# Side-chain swaps in a minibinder against microsporidian eL22

The surface covered by the binder on microsporidian large ribosomal subunit protein eL22 consists mostly of loops, with nonpolar side chains flanked by lysines and acidic residues. The binder, a 68-residue miniprotein, lay across it with two helices. All structures and binding outcomes here were computed, and none was measured.

Target sequence: MTAASEKTTRRFTIDCTKPASDSLISPSDLGAFLQQKIKCYTGKKEKLLHINANGNIVEVDVTGGFIGKQGLKWQIGRFLHMKKLRAFIKIFAQGLDGFELRYINVEEGKEE

Starting binder sequence: ESILEDFLDQMEAMMDDAQELMARYKRLLKSGELTEEEFAEKREFMTSLSKVMIERIKEFIKLVKENQ

Here is the predicted structure of the unmutated complex.
Amino acid sequence: MTAASEKTTRRFTIDCTKPASDSLISPSDLGAFLQQKIKCYTGKKEKLLHINANGNIVEVDVTGGFIGKQGLKWQIGRFLHMKKLRAFIKIFAQGLDGFELRYINVEEGKEE
Amino acid sequence: ESILEDFLDQMEAMMDDAQELMARYKRLLKSGELTEEEFAEKREFMTSLSKVMIERIKEFIKLVKENQ
């Protein structure tokens, strides 16, 4: 048997510090939402998608590349929409694989 | 739950109006119809107003959660 290609795990982070400290969102609820809504093409979701709310940071470990940064951003936006907070909380990029949730400034407008 | 949704819908409409007004002030600054000083005054007022709106949202959500 030749060696198979090794699957890689990519960690995304979602920094919810501001809205979570104000009790507008729950990092654990966001994590549960993402676990439910992100589709994995195999029946091995627990091995390929692992989500942990570590305080106010939601850590999303993706093995096998079945979702990327833009797909994850879209899912975060869906969560905010469901909570009716999308107009008030903006999703900023934070590094290569991170996001930060911050309150909108009236000058920034709607950049969804 | 319905009361929270109605409140948030109302706050979203107010925030949309505030953002549109800021966009209008930026256009007036570029056209020269507002001076830099006048624009700065309007920006400060609108920024303060939006912060008040965010604080009202925080307070309302806290009250809803305390009554569950």
């Amino acid at each position: 048997m030749t060696a198979a290609s090794e699957k890689t795990t990519r960690r995304f982070t979602i920094d919810c510090t501001k809205p979570a400290s104000d009790s507008l969102i729950s990092p654990s609820d966001l994590g549960a939402f993402l676990q439910q809504k992100i589709k994995c093409y195999t029946g091995k979701k627990e091995k390929l998608l692992h989500i942990n709310a570590n305080g106010n940071i939601v850590e999303v470990d993706v093995t096998g590349g079945f979702i990327g940064k833009q797909g994850l951003k879209w899912q975060i936006g869906r969560f905010l929409h469901m909570k009716k907070l999308r107009a008030f909380i903006k999703i900023f990029a934070q590094g290569l694989d991170g996001f930060e949730l911050r309150y909108i400034n009236v000058e920034e407008g709607k950049e969804e | 739950e319905s009361i929270l949704e109605d409140f948030l819908d109302q706050m979203e409409a107010m925030m949309d109006d505030a953002q549109e007004l800021m966009a209008r002030y930026k256009r007036l600054l570029k056209s020269g119809e507002l001076t830099e000083e006048e624009f700065a005054e309007k920006r400060e007022f609108m920024t303060s107003l939006s912060k008040v709106m965010i604080e009202r949202i925080k307070e309302f959500i806290k009250l809803v959660k305390e009554n569950q």

Each variant was compared with the parent sequence, meaning the best design up to that point. Swaps always refer to the binder.

## Variant 1

Q19→M/T47→I/I61→F left the predicted binding essentially unchanged. On helix 1, M19 kept target V106 and traded G109 for I104. On helix 2, I47 reached target E107, and the larger F61 added target L85 to its contact with L24. The extra packing brought no net benefit, and the starting design remained the parent.

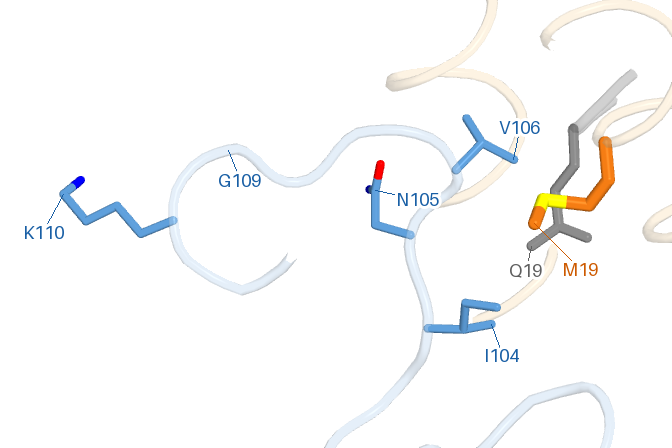
Q19→M near target I104, V106 and G109, with the old side chain gray, the new one orange and target residues blue. These views use one predicted model apiece and draw its polar contacts as dashes; the text goes by what most predictions agree on, which may be fewer bonds.

## Variant 2

E5→M/L8→A ranked worse and was dropped. Both original helix 1 residues had rested against target K84, and the variant could not be placed reliably. Losing a complementary charge and much of a nonpolar side chain may have loosened this end of the interface.

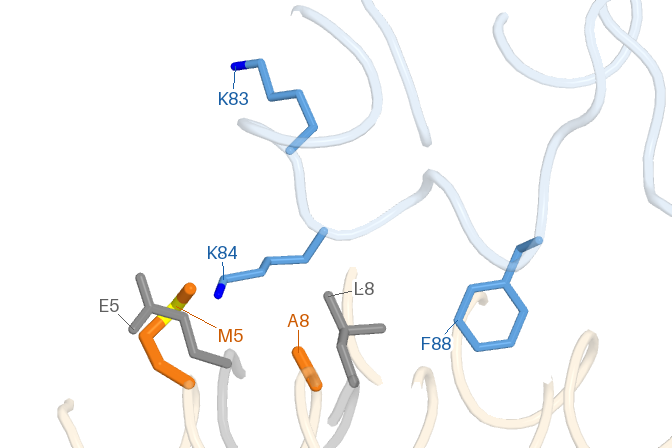
L8→A and E5→M beside target K83, K84 and F88.

## Variant 3

The predicted effect of D16→N/I61→F was positive, making this the parent sequence. Neutral N16 gave up the salt bridge to target K110, while F61 again spanned target L24 and L85. An aromatic ring plausibly suits those leucines, but F61 had also appeared in variant 1 without a gain, so it could not take sole credit.

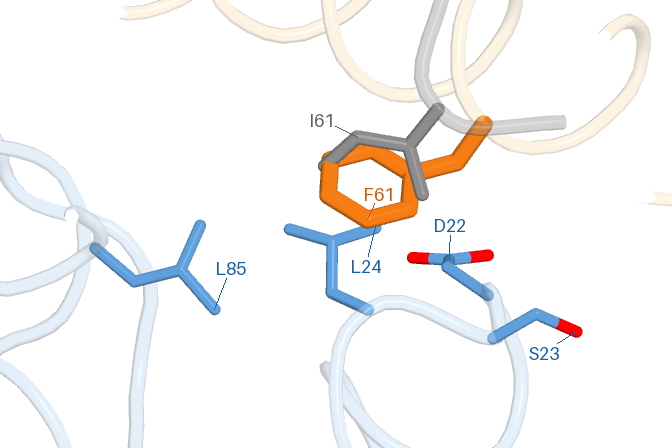
I61→F with target S23, L24 and L85.

## Variant 4

With E5→D/Q19→M/S50→G, the modelled interaction became much weaker, and the parent was kept. E5 had touched target K84, while Q19 and S50 had both met target V106. No dependable pose emerged to show which swap mattered.

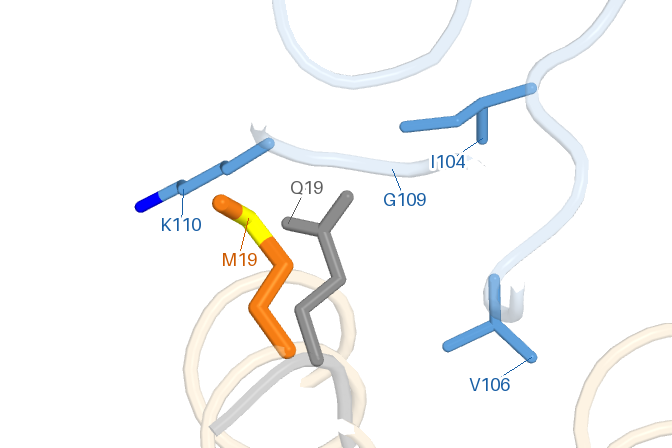
Q19→M near target I104 and V106, with the variant overlaid on the earlier design's pose.

## Variant 5

E12→L/N16→E/Q19→E/T47→I was a far poorer predicted binder and was discarded. In the parent, E12 lay against target A87 and Q19 against V106, whereas N16 and T47 only grazed the target. Placing a charge beside nonpolar V106 may have been costly, although the binding geometry was too uncertain to tell.

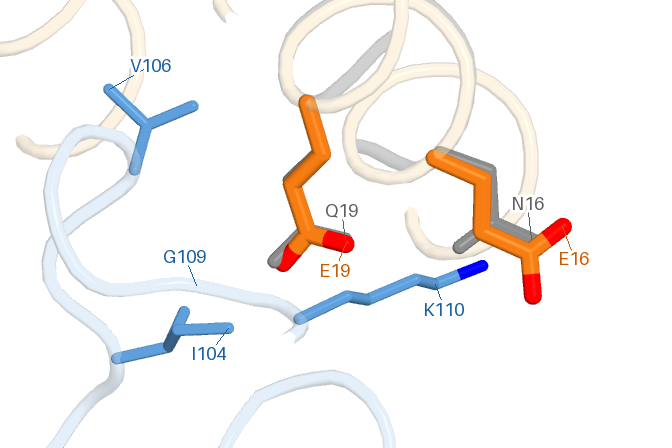
Q19→E and N16→E near target V106 and K110, superimposed on the earlier design's pose.

## Variant 6

R43→M/I54→P/F61→Q ranked far worse and was rejected. It yielded no trustworthy pose. The swaps removed the charge that paired with target E107, the isoleucine against F88 and Y103, and the ring against L24 and L85. Proline could also have distorted helix 2.

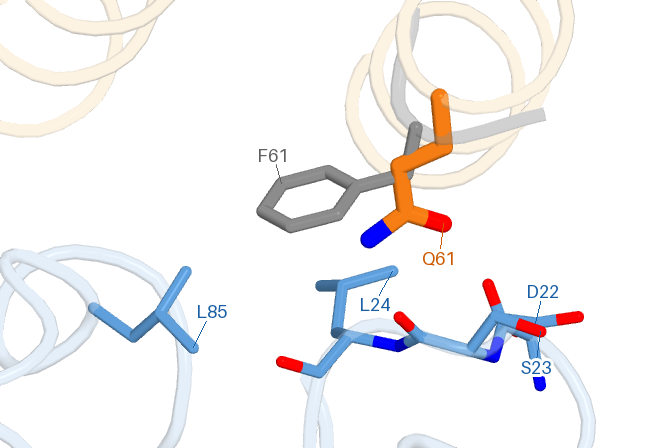
F61→Q by target L24 and L85, with the variant placed on the earlier design's pose.

## Variant 7

E5→R/K26→I/K65→R had a negative predicted effect, so the parent stayed. R5 still touched target K84, now with a like charge. I26 lost the hydrogen bond to the backbone of target E107, and R65 only brushed target S23, where lysine had made a hydrogen bond. Binder I54 also left target F88.

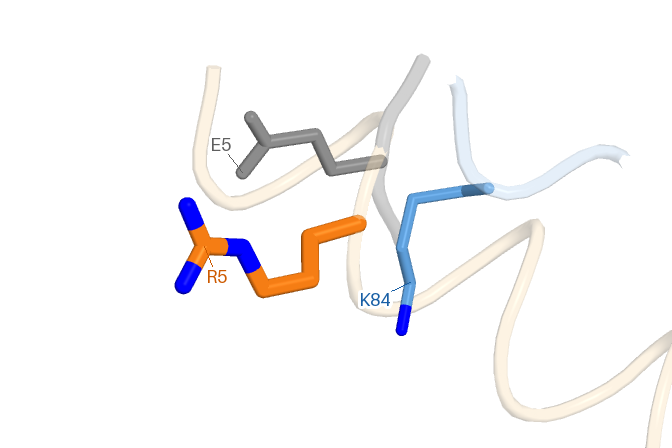
E5→R next to target K84.

## Variant 8

The modelled interaction weakened sharply with E12→D/S50→G/I57→Y, which was not retained. The replaced residues had contacted target A87, V106 and F88, respectively. Tyrosine may have been too bulky beside F88, but no convincing pose supported that inference.

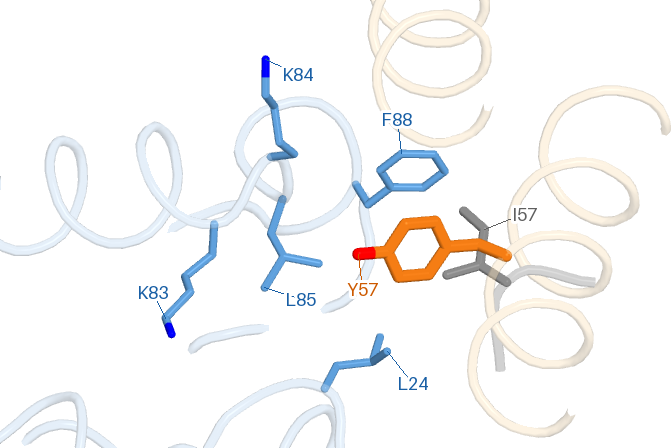
I57→Y among target L24, L85 and F88.

## Variant 9

L8→Q/Q19→E/T47→Q ranked far below the parent and was set aside. Its placement on the target was unresolved. Polar glutamine replaced the leucine against target K84, and glutamate again replaced the glutamine beside target V106; either could have disfavored packing. T47 had made only marginal contact.

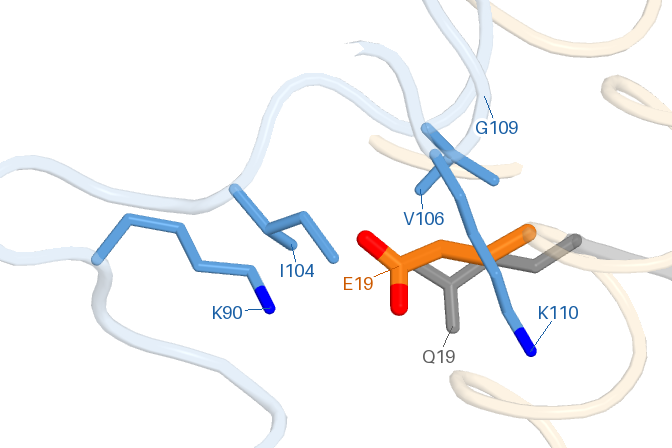
Q19→E near target I104, V106 and K110.

## Variant 10

E5→K/Q19→K/F61→M gave a much poorer predicted binder and went no further. K5 put a positive charge close to target K84, and M61 lost target L85 while scarcely reaching L24. K19 left target V106 for I104 and a hydrogen bond to the A87 backbone. Binder S50 and I54 also lost target V106 and F88, respectively, suggesting widespread loosening.

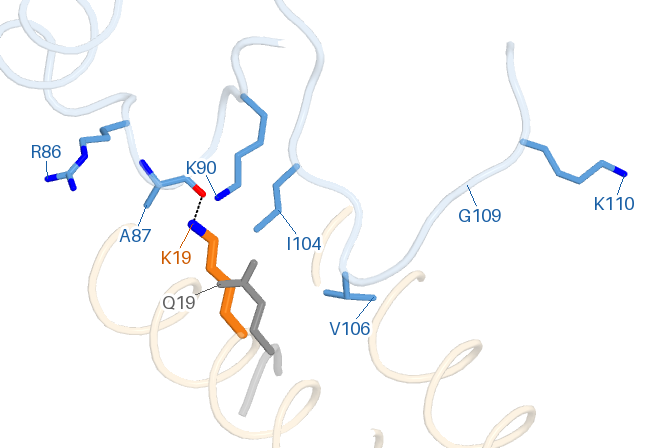
Q19→K with target A87, I104 and V106.

## Variant 11

E1→Q/E5→D/Q19→M/V52→G ranked better and became the parent sequence. D5 kept a negative charge against target K84. M19 covered target I104, V106 and G109, where glutamine had met only V106, consistent with a flexible nonpolar chain suiting this patch. Positions 1 and 52 made no lasting target contact. D5 and M19 had both been in variant 4, so their value apparently depended on the accompanying swaps.

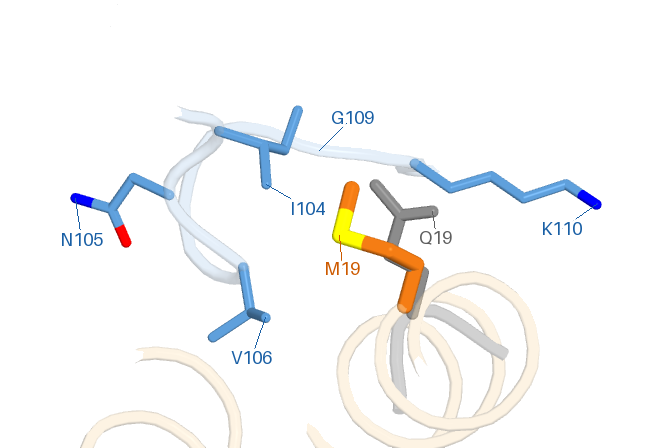
Q19→M beside target I104, V106 and G109.

## Variant 12

For M19→E/F61→I, the predicted effect was negative, and the parent was retained. E19 formed a salt bridge with target K110 but abandoned I104, V106 and G109, while I61 kept target L24 and lost L85. The new charge pair apparently did not compensate for the lost nonpolar packing.

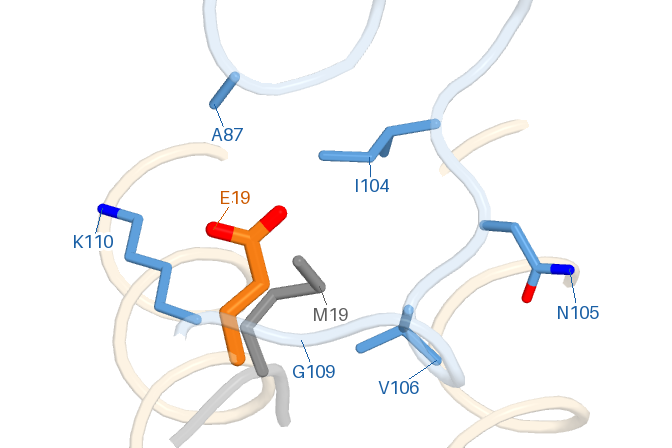
M19→E with target I104, V106, G109 and K110.

## Variant 13

M14→K/F45→Y/I57→V strengthened the modelled interaction and was carried forward. Positions 14 and 45 had no steady contact with the target before or after. The smaller V57 kept target F88 but released L24, and binder K65 regained a hydrogen bond to target S23 that variant 11 had lost. These small shifts did not clearly explain the gain.

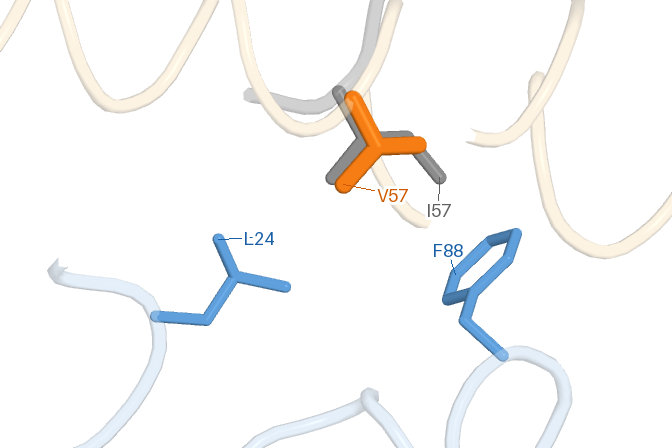
I57→V near target L24 and F88.

## Variant 14

N16→I/T47→H/I54→Y ranked far worse and was not adopted. Y54 still met target F88 and Y103 and added hydrogen bonds to the backbone of F88 and I104, while H47 hydrogen-bonded to target E107. I16 made no persistent contact. Binder M15 lost target I104, and K65 lost target S23. The larger side chains may have disturbed the fit, but the contacts alone did not account for so large a decline.

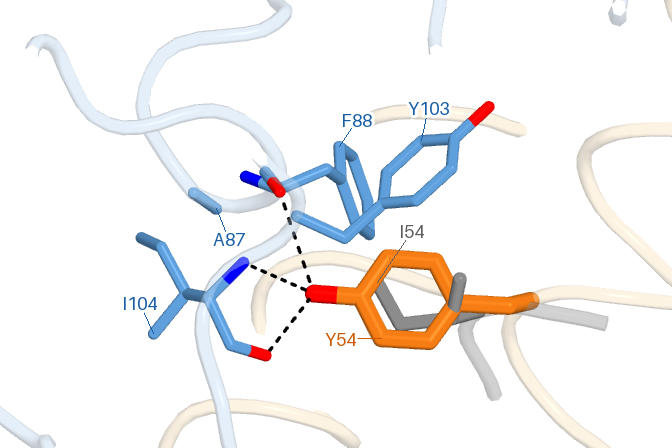
I54→Y with target F88, Y103 and I104.

## Variant 15

D5→K/M11→I/E12→L/K58→F had a strongly negative predicted effect and was discarded. No reliable complex was obtained. The swaps reversed the charge beside target K84, altered the side chains against F88 and A87, and removed the lysine that formed a salt bridge with D22. Any of these could have contributed.

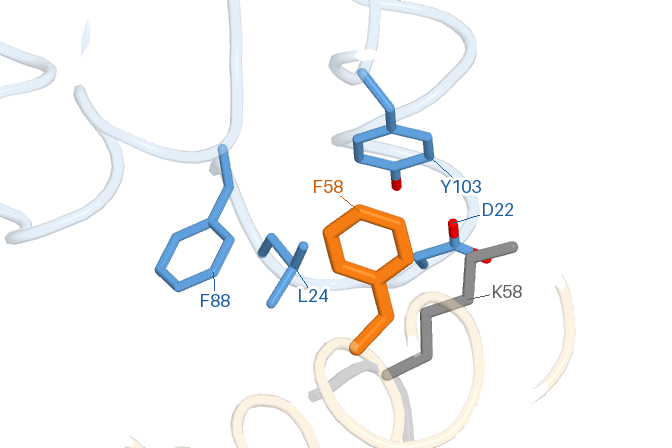
K58→F near target D22 and Y103.

## Variant 16

E12→A/A13→P/D17→N was a better predicted binder and replaced the parent sequence. A12 lay against target F88, whereas glutamate had touched A87. Positions 13 and 17 stayed out of the interface. Binder L8 gained target F88, D9 gained packing on K84, and T47 formed a hydrogen bond to E107. The small alanine may have let helix 1 settle closer, although its effect was not isolated.

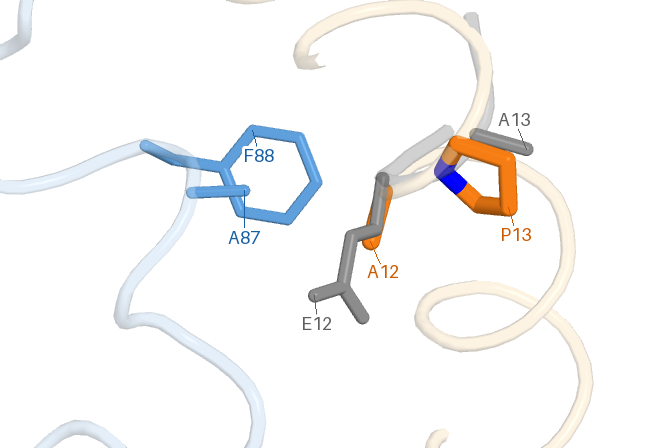
E12→A and A13→P beside target A87 and F88.

## Variant 17

E37→S/T47→I ranked about level with the parent, which was kept. Position 37 remained away from the target. I47 exchanged the hydrogen bond with target E107 for packing on V106 and E107, suggesting that either kind of contact could serve here.

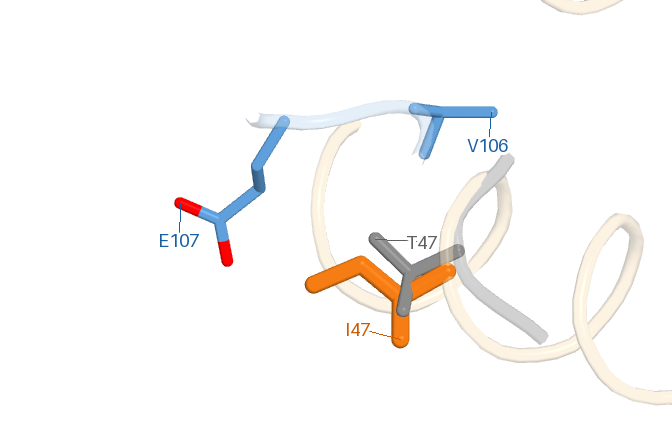
T47→I with target V106 and E107.

## Variant 18

L21→E/T35→S/S50→G made little difference to the modelled interaction and was not carried forward. Positions 21 and 35 had no stable target contacts. G50 only skimmed target V106, and binder T47 lost its hydrogen bond to target E107. Glycine was thus tolerated here, cautioning against blaming it alone for variants 4 and 8.

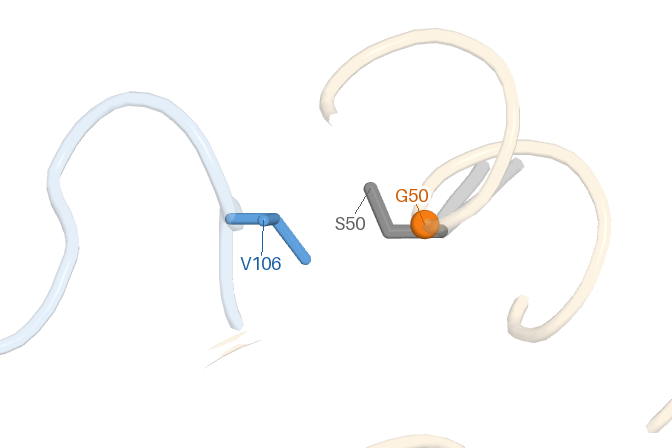
S50→G next to target V106.

## Final design

Variant 16 was the best overall and included the swaps from variants 3, 11 and 13. It ranked far better than the starting design, with a confidently predicted interface.

Final binder sequence: QSILDDFLDQMAPKMNNAMELMARYKRLLKSGELTEEEFAEKREYMTSLSKGMIERVKEFFKLVKENQ

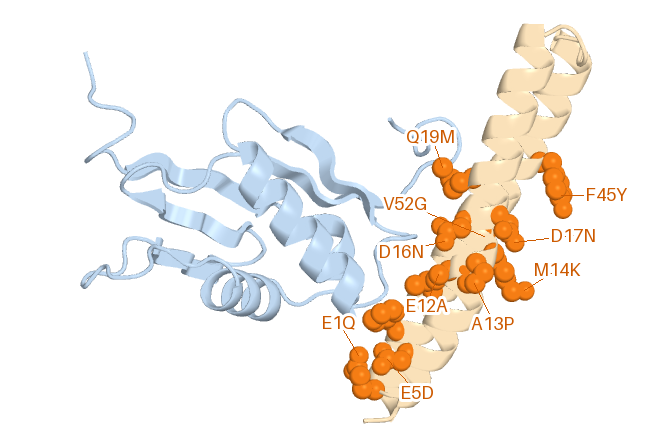
The final complex, with the target pale blue, the binder pale orange and side chains that differ from the start as orange spheres.

## What the predictions favored

The predictions favored a nonpolar center, with binder L8, M11, A12, M15, I54 and V57 around target F88. Methionine at 19 covered target I104 and V106, and phenylalanine at 61 spanned L24 and L85.

At the edges, they favored acidic residues at binder positions 5 and 9 beside target K84, R43 paired with target E107, and K58 paired with D22. Binder K26 and K65 supplied hydrogen bonds to the target E107 backbone and S23, respectively. A salt bridge to target K110 appeared dispensable, and positions 47 and 50 tolerated some change.

Features to avoid, on these predictions, were positive charge at 5, either charge at 19, loss of leucine at 8, replacement of the ring at 61, proline at 54, and tyrosine at 54 or 57. Because every variant combined swaps, each preference remains an inference.